# Editing a minibinder against RsfS

The binder covers a patch of the Bacillota ribosomal silencing factor RsfS where a sheet meets neighbouring helices and loops. This surface mixes aromatic and aliphatic side chains with charged ones.

Target sequence: MTEQLSIIIKSADDKKAFDIKVLRITKLSSIADYFVILSGNSQRQVMSISDDIEEKMHNKGYELKHKEGYSTGKWILLDYGDIIVHVFHKEDRDFYNLERLWADAEDIDIESFI

Starting binder, 88 residues: SNPKIAEMERKQDELLDLAERMVRRGLLTPEDREGIAGDLGQAWLIMAGLFLSEDPERIAEIEEEADEIMEKLDEDIDELRELARRAQ

All structures and binding outcomes here are computer predictions, not measurements. Each candidate is compared with the parent sequence, the best design up to that point.

## W44G+F51P

Q: Does the W44G+F51P candidate bind more tightly than the parent sequence?

A: No, less tightly, by prediction. Neither design settles into a reliable position on the target, so contacts cannot explain why. Glycine and proline both tend to destabilize helices, and may do so in the binder's second helix.

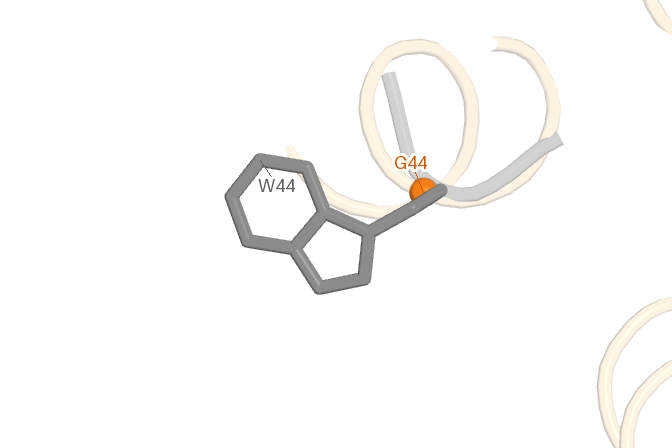
W44G, with the old binder laid onto the new pose; close-ups show old side chains in gray, new in orange and target residues in blue, though none is near enough here. Here and below, any dashes link polar atoms that lie close in one sampled model; the text counts only contacts that most of the models share.

## L16I+A37G

Q: Is L16I+A37G any cause for worry?

A: Yes, binding is predicted to worsen. Placement on the target is again uncertain. Both new residues favor helices less than the old ones, a possible cost to the binder's first and second helices.

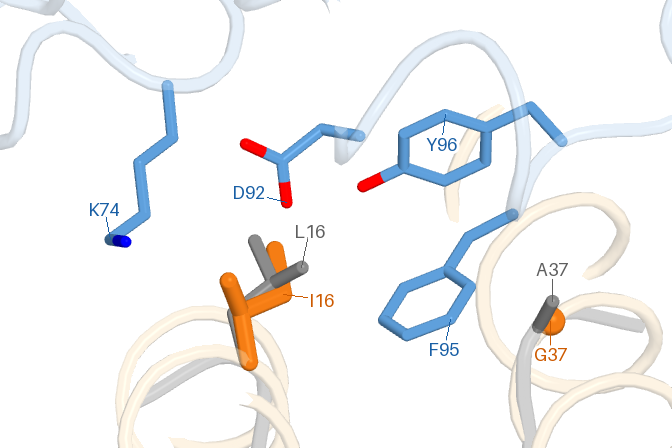
L16I+A37G, with the old binder laid onto the new pose, near target Lys74, Asp92, Phe95 and Tyr96.

## G41L+G49R+F51R

Q: Say we build in G41L+G49R+F51R. Gain, loss or no real change in binding?

A: A large predicted gain, and this becomes the parent sequence. The binder now has a well-defined position. On its second helix, Leu41 nestles against target Ile25, Ile31, Phe35 and Trp102, Arg49 forms a salt bridge with target Asp79, and Arg51 grazes target Trp75. Hydrophobic burial and charge pairing plausibly both help, though their effects cannot be separated.

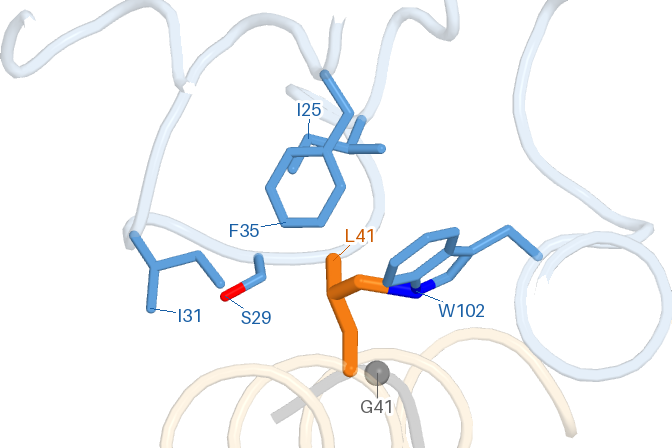
G41L with target Ile25, Ser29, Ile31, Phe35 and Trp102.

## L41D+W44Y

Q: What does L41D+W44Y do to binding?

A: It greatly weakens predicted binding, and the binder can no longer be placed reliably. In the parent sequence, Trp44 lies against target Phe35, Trp75, His86, Leu98 and Leu101. Shrinking that ring while putting a charge at the binder's hydrophobic Leu41 site probably undermines the core of the interface.

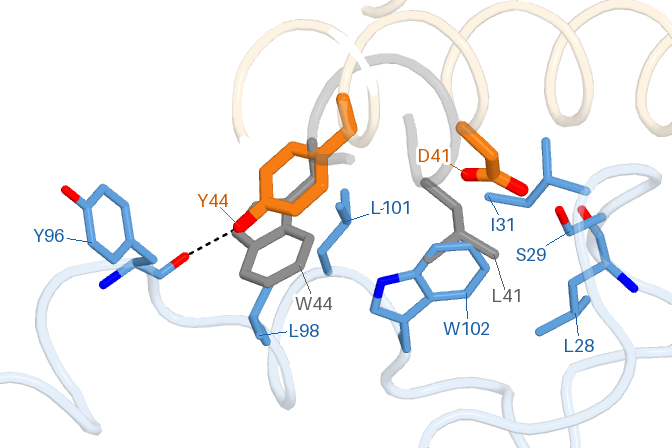
L41D+W44Y with target Leu28, Ile31, Tyr96, Leu98, Leu101 and Trp102.

## L16Y+R58W

Q: How does L16Y+R58W affect binding, and why?

A: It enhances predicted binding, and both edits are kept. On the binder's third helix, Trp58 retains arginine's contact with target His66 and replaces its salt bridge to target Glu68 with a hydrogen bond. Binder Tyr16 rests on target Arg100, where leucine also reached Leu101. Salt bridging to Arg100 shifts from binder Asp17 and Glu20 to Asp13, and binder Arg49 gains a bridge to Glu68. The broad aromatic faces may suit these sites, but neither edit is tested alone.

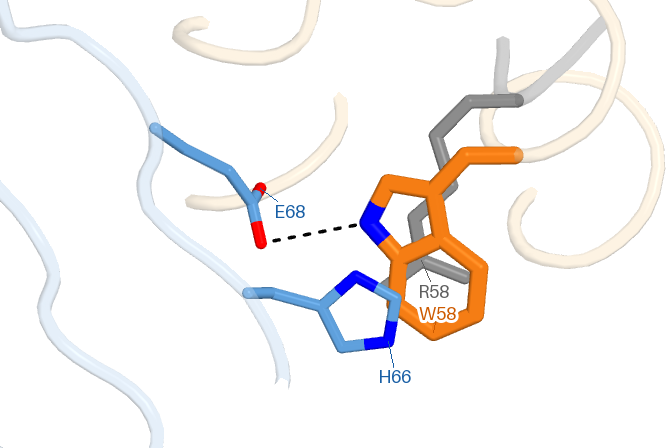
R58W with target His66 and Glu68.

## Q12E+A37V+Q42E

Q: Does Q12E+A37V+Q42E make the binder hold the target more tightly?

A: Yes, more tightly, as modelled, and all three edits carry forward. On the binder's first helix, Gln12 only skims target Arg100 and Leu101, whereas Glu12 forms a salt bridge with Arg100, a possible source of the gain. Binder Val37 and Glu42 keep the existing contacts with target Asp104 and Ile31, respectively. Binder Leu41 picks up target Leu28, while it and binder Leu45 leave target Phe35.

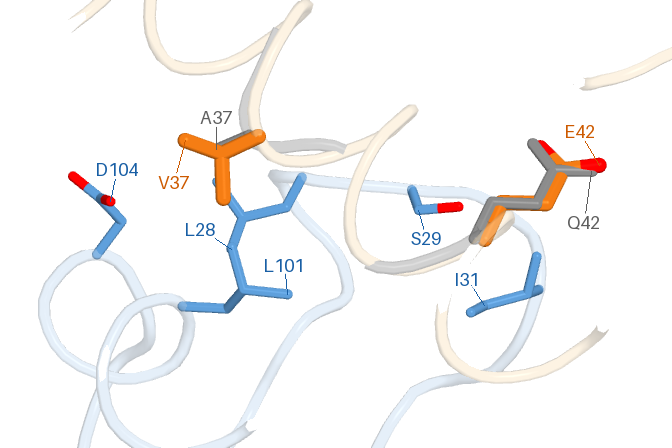
A37V+Q42E with target Leu28, Ser29, Ile31, Leu101 and Asp104.

## E34K+V37E+R51Y

Q: Should I be concerned about E34K+V37E+R51Y, or is it safe?

A: Concern is warranted: binding is predicted to worsen. Binder Glu37 puts a negative charge beside target Asp104, where valine is neutral. That repulsion may outweigh the added contact of binder Lys34 with Asp104. Binder position 51 also trades target Tyr96 for Trp75 and Phe95.

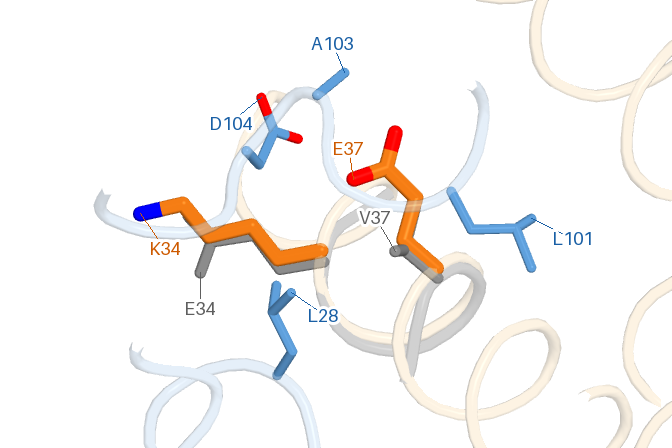
E34K+V37E with target Leu28, Leu101, Ala103 and Asp104.

## A48V+W58D

Q: Suppose we introduce A48V+W58D. Gain, loss or no real change?

A: A large predicted loss. Binder Asp58 gives up tryptophan's contact with target His66 and brings a like charge near target Glu68. Binder Val48 still meets target Trp75, but its branched side chain may fit less well than alanine. The salt bridge from binder Arg49 to target Asp79 also disappears.

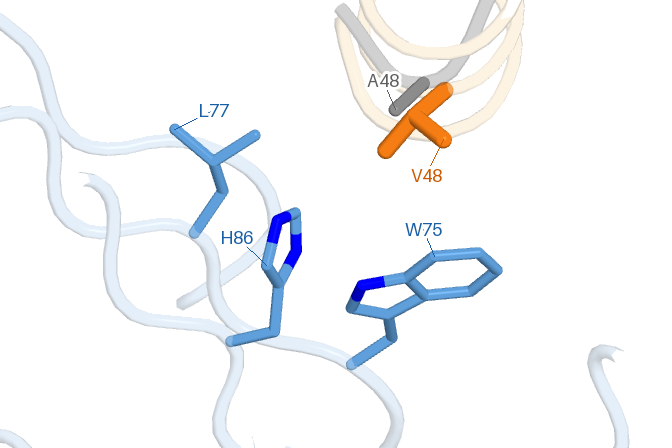
A48V with target Trp75, Leu77 and His86.

## R33N+V37N

Q: What does R33N+V37N do to binding?

A: It weakens computed binding. Binder Arg33 forms a salt bridge with target Asp104, which Asn33 scarcely reaches. Binder Asn37 offers Asp104 a hydrogen bond in place of valine's packing, apparently too little compensation.

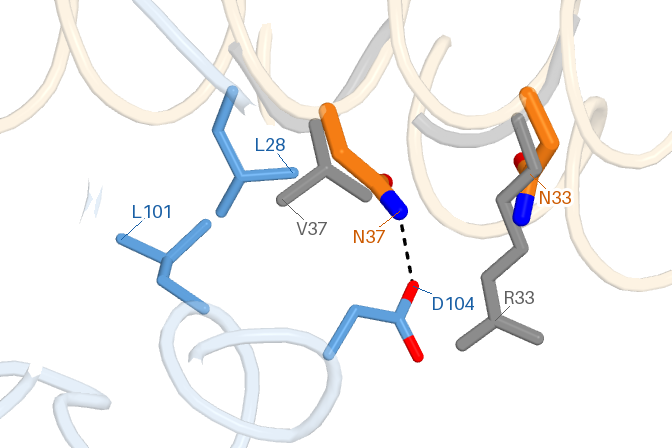
R33N+V37N with target Leu28, Leu101 and Asp104.

## D13E+A48M

Q: Can you explain the effect of D13E+A48M?

A: It severely impairs predicted binding, and the contacts do not show why. Binder Glu13 keeps the salt bridge to target Arg100, and binder Met48 stays against target Trp75. Since the Val48 candidate also fares badly, space there may be limited, though both candidates carry a second edit.

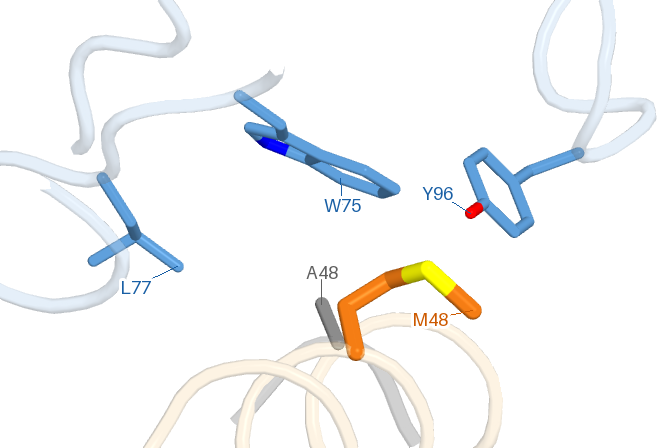
A48M with target Trp75, Leu77 and Tyr96.

## R33D+E42I+W58T

Q: Does the R33D+E42I+W58T candidate bind more tightly than the parent sequence?

A: No, it is expected to bind far less tightly. Binder Asp33 turns a salt bridge with target Asp104 into likely repulsion. Binder Thr58 loses target His66 and only brushes Glu68, while binder Arg49 loses its bridge to target Asp79. Binder Ile42 simply keeps glutamate's contact with target Ile31.

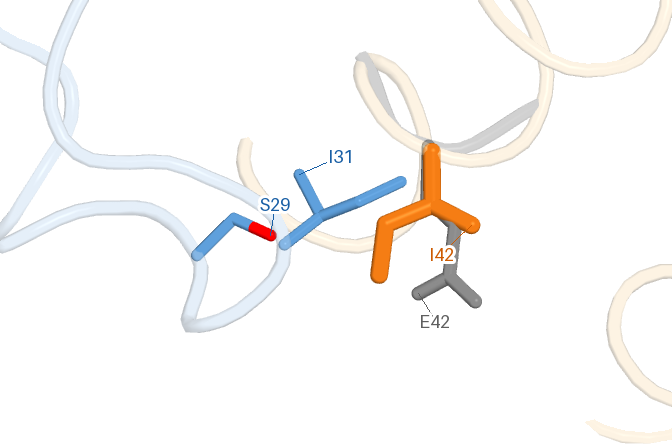
E42I with target Ser29 and Ile31.

## L41G+W58E

Q: Is there reason to worry about L41G+W58E?

A: Yes, binding is predicted to worsen sharply, leaving no dependable bound arrangement. Glycine removes the binder side chain that contacts target Ile25, Leu28 and Leu101. Binder Glu58 would presumably face target Glu68 with a like charge, so either edit could be responsible.

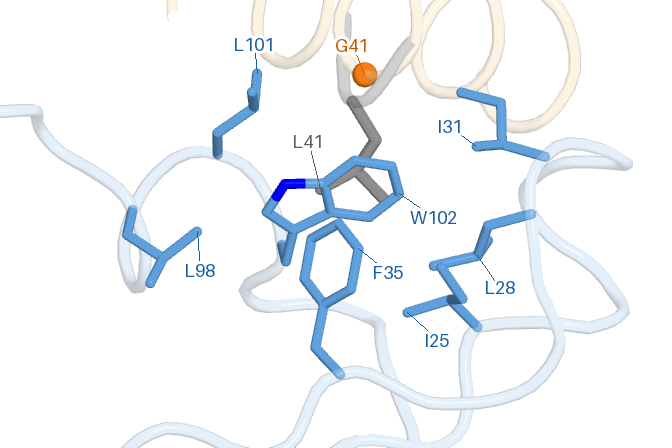
L41G with target Ile25, Leu28, Ile31, Phe35, Leu98, Leu101 and Trp102.

## Y16I+R51Q+S53E

Q: Say we make Y16I+R51Q+S53E. Gain, loss or no real change?

A: A large loss in modelled binding. Binder Ile16 has only glancing contact with target Asn97 and Arg100, and binder Gln51 gives up target Tyr96. In the binder's loop, Glu53 gains a hydrogen bond to target His66 but swaps serine's hydrogen bond to target Glu68 for probable repulsion. Binder Trp44 also loses its hydrogen bond to the backbone of target Tyr96, so several losses may add up.

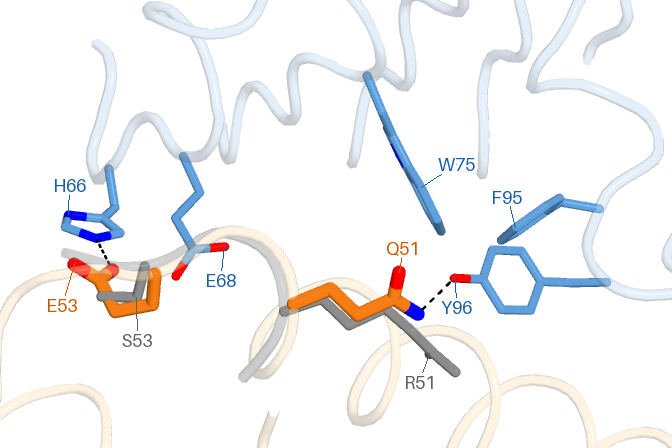
R51Q+S53E with target His66, Glu68, Trp75, Phe95 and Tyr96.

## G38S+L40V

Q: What does G38S+L40V do to binding?

A: It greatly weakens predicted binding. On the binder's second helix, the shorter Val40 loses most of leucine's contact with target Leu101. Binder Gly38 lightly meets target Leu28 and Ser29, and serine adds a hydrogen bond to the Leu28 backbone. Yet binder Glu34 and Val37 lose their packing, suggesting that the helix sits differently.

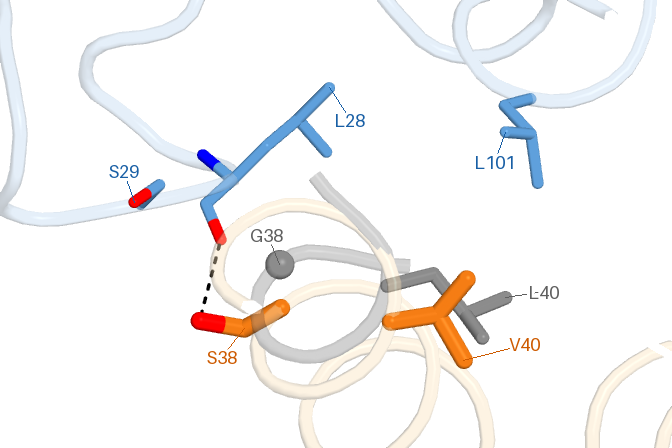
G38S+L40V with target Leu28, Ser29 and Leu101.

## T29D+E65R

Q: How does T29D+E65R affect binding, and why?

A: It enhances predicted binding, and both edits join the parent sequence. Binder positions 29, in a loop, and 65, in the third helix, make no lasting target contact before or after, so any effect is presumably indirect. Binder Arg49 and Ser53 gain contacts with target Glu68, including an Arg49 salt bridge. That bridge also appears in losing candidates, so it is not a sufficient explanation.

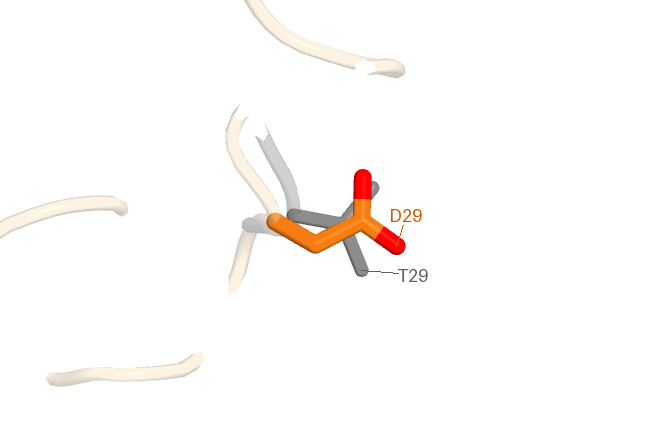
T29D, with no target residue near enough to draw.

## L40M+L45M+E54R

Q: Does L40M+L45M+E54R give tighter binding than the parent sequence?

A: No, predicted binding is looser. Binder Met40 retains target Leu101, and binder Met45 adds target Phe35 to Ile31 and Ile84. The cost may lie around the binder's loop, where Arg54 loses glutamate's hydrogen bond to target Ser71 and nearby Leu52 loses its backbone hydrogen bond with target Gly69.

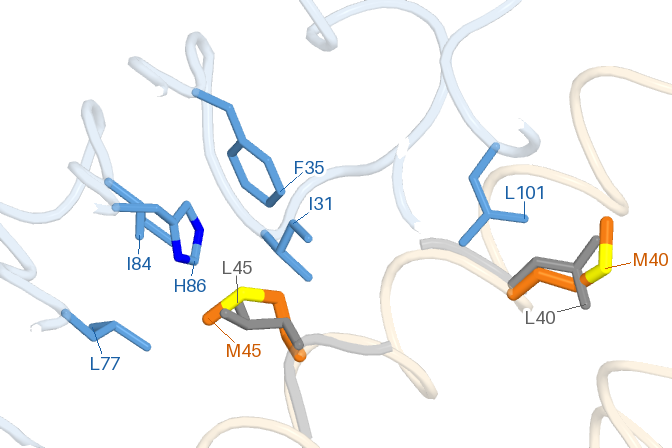
L40M+L45M with target Ile31, Phe35, Leu77, Ile84, His86 and Leu101.

## G38Y+W44F

Q: Should G38Y+W44F worry me, or not?

A: It should: binding is predicted to be much worse. Binder Phe44 lacks tryptophan's ring NH, losing the hydrogen bond to the target Tyr96 backbone along with packing against His86 and Tyr96. Binder Tyr38 reaches target Ile25, Lys27 and the Arg24 backbone, but binder Glu34 and Leu41 come away from target Leu28. As with serine, replacing Gly38 may disturb the helix's fit.

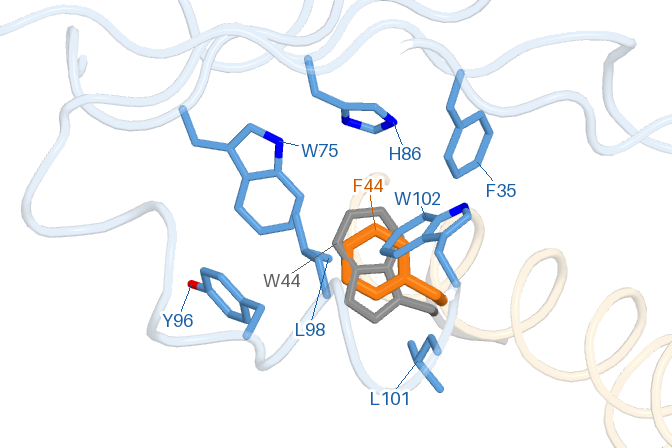
W44F with target Phe35, Trp75, His86, Tyr96, Leu98, Leu101 and Trp102.

## What RsfS wants from a binder

The best design combines G41L+G49R+F51R, L16Y+R58W, Q12E+A37V+Q42E and T29D+E65R, and is predicted to bind far better than the start.

Final sequence: SNPKIAEMERKEDELYDLAERMVRRGLLDPEDREGIVGDLLEAWLIMARLRLSEDPEWIAEIEERADEIMEKLDEDIDELRELARRAQ

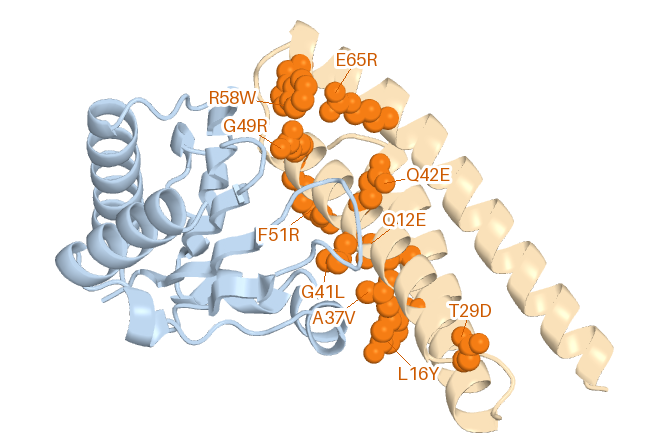
The final complex, with the target pale blue, the binder pale orange and side chains that differ from the start as orange spheres.

The predictions favor a helix with a hydrophobic face. Binder Trp44 spans target Phe35, Trp75, His86, Tyr96, Leu98 and Leu101 and donates a hydrogen bond to the target backbone. Binder leucines 40, 41, 45 and 52 extend that face, while Gly38 and Ala48 seem best left small.

Around this core they favor complementary charges: binder Asp13 with target Arg100, binder Arg33 with target Asp104, and binder Arg49 with target Glu68 and Asp79. The binder's aromatic Tyr16 and Trp58 cover target Arg100 and His66, respectively, and its Glu54 hydrogen-bonds to target Ser71.

Because edits come in groups, each preference is an inference. Together, the predictions argue against acidic side chains facing target Glu68 or Asp104, added bulk at binder positions 38 and 48, and smaller side chains at binder positions 40, 41, 44 and 58.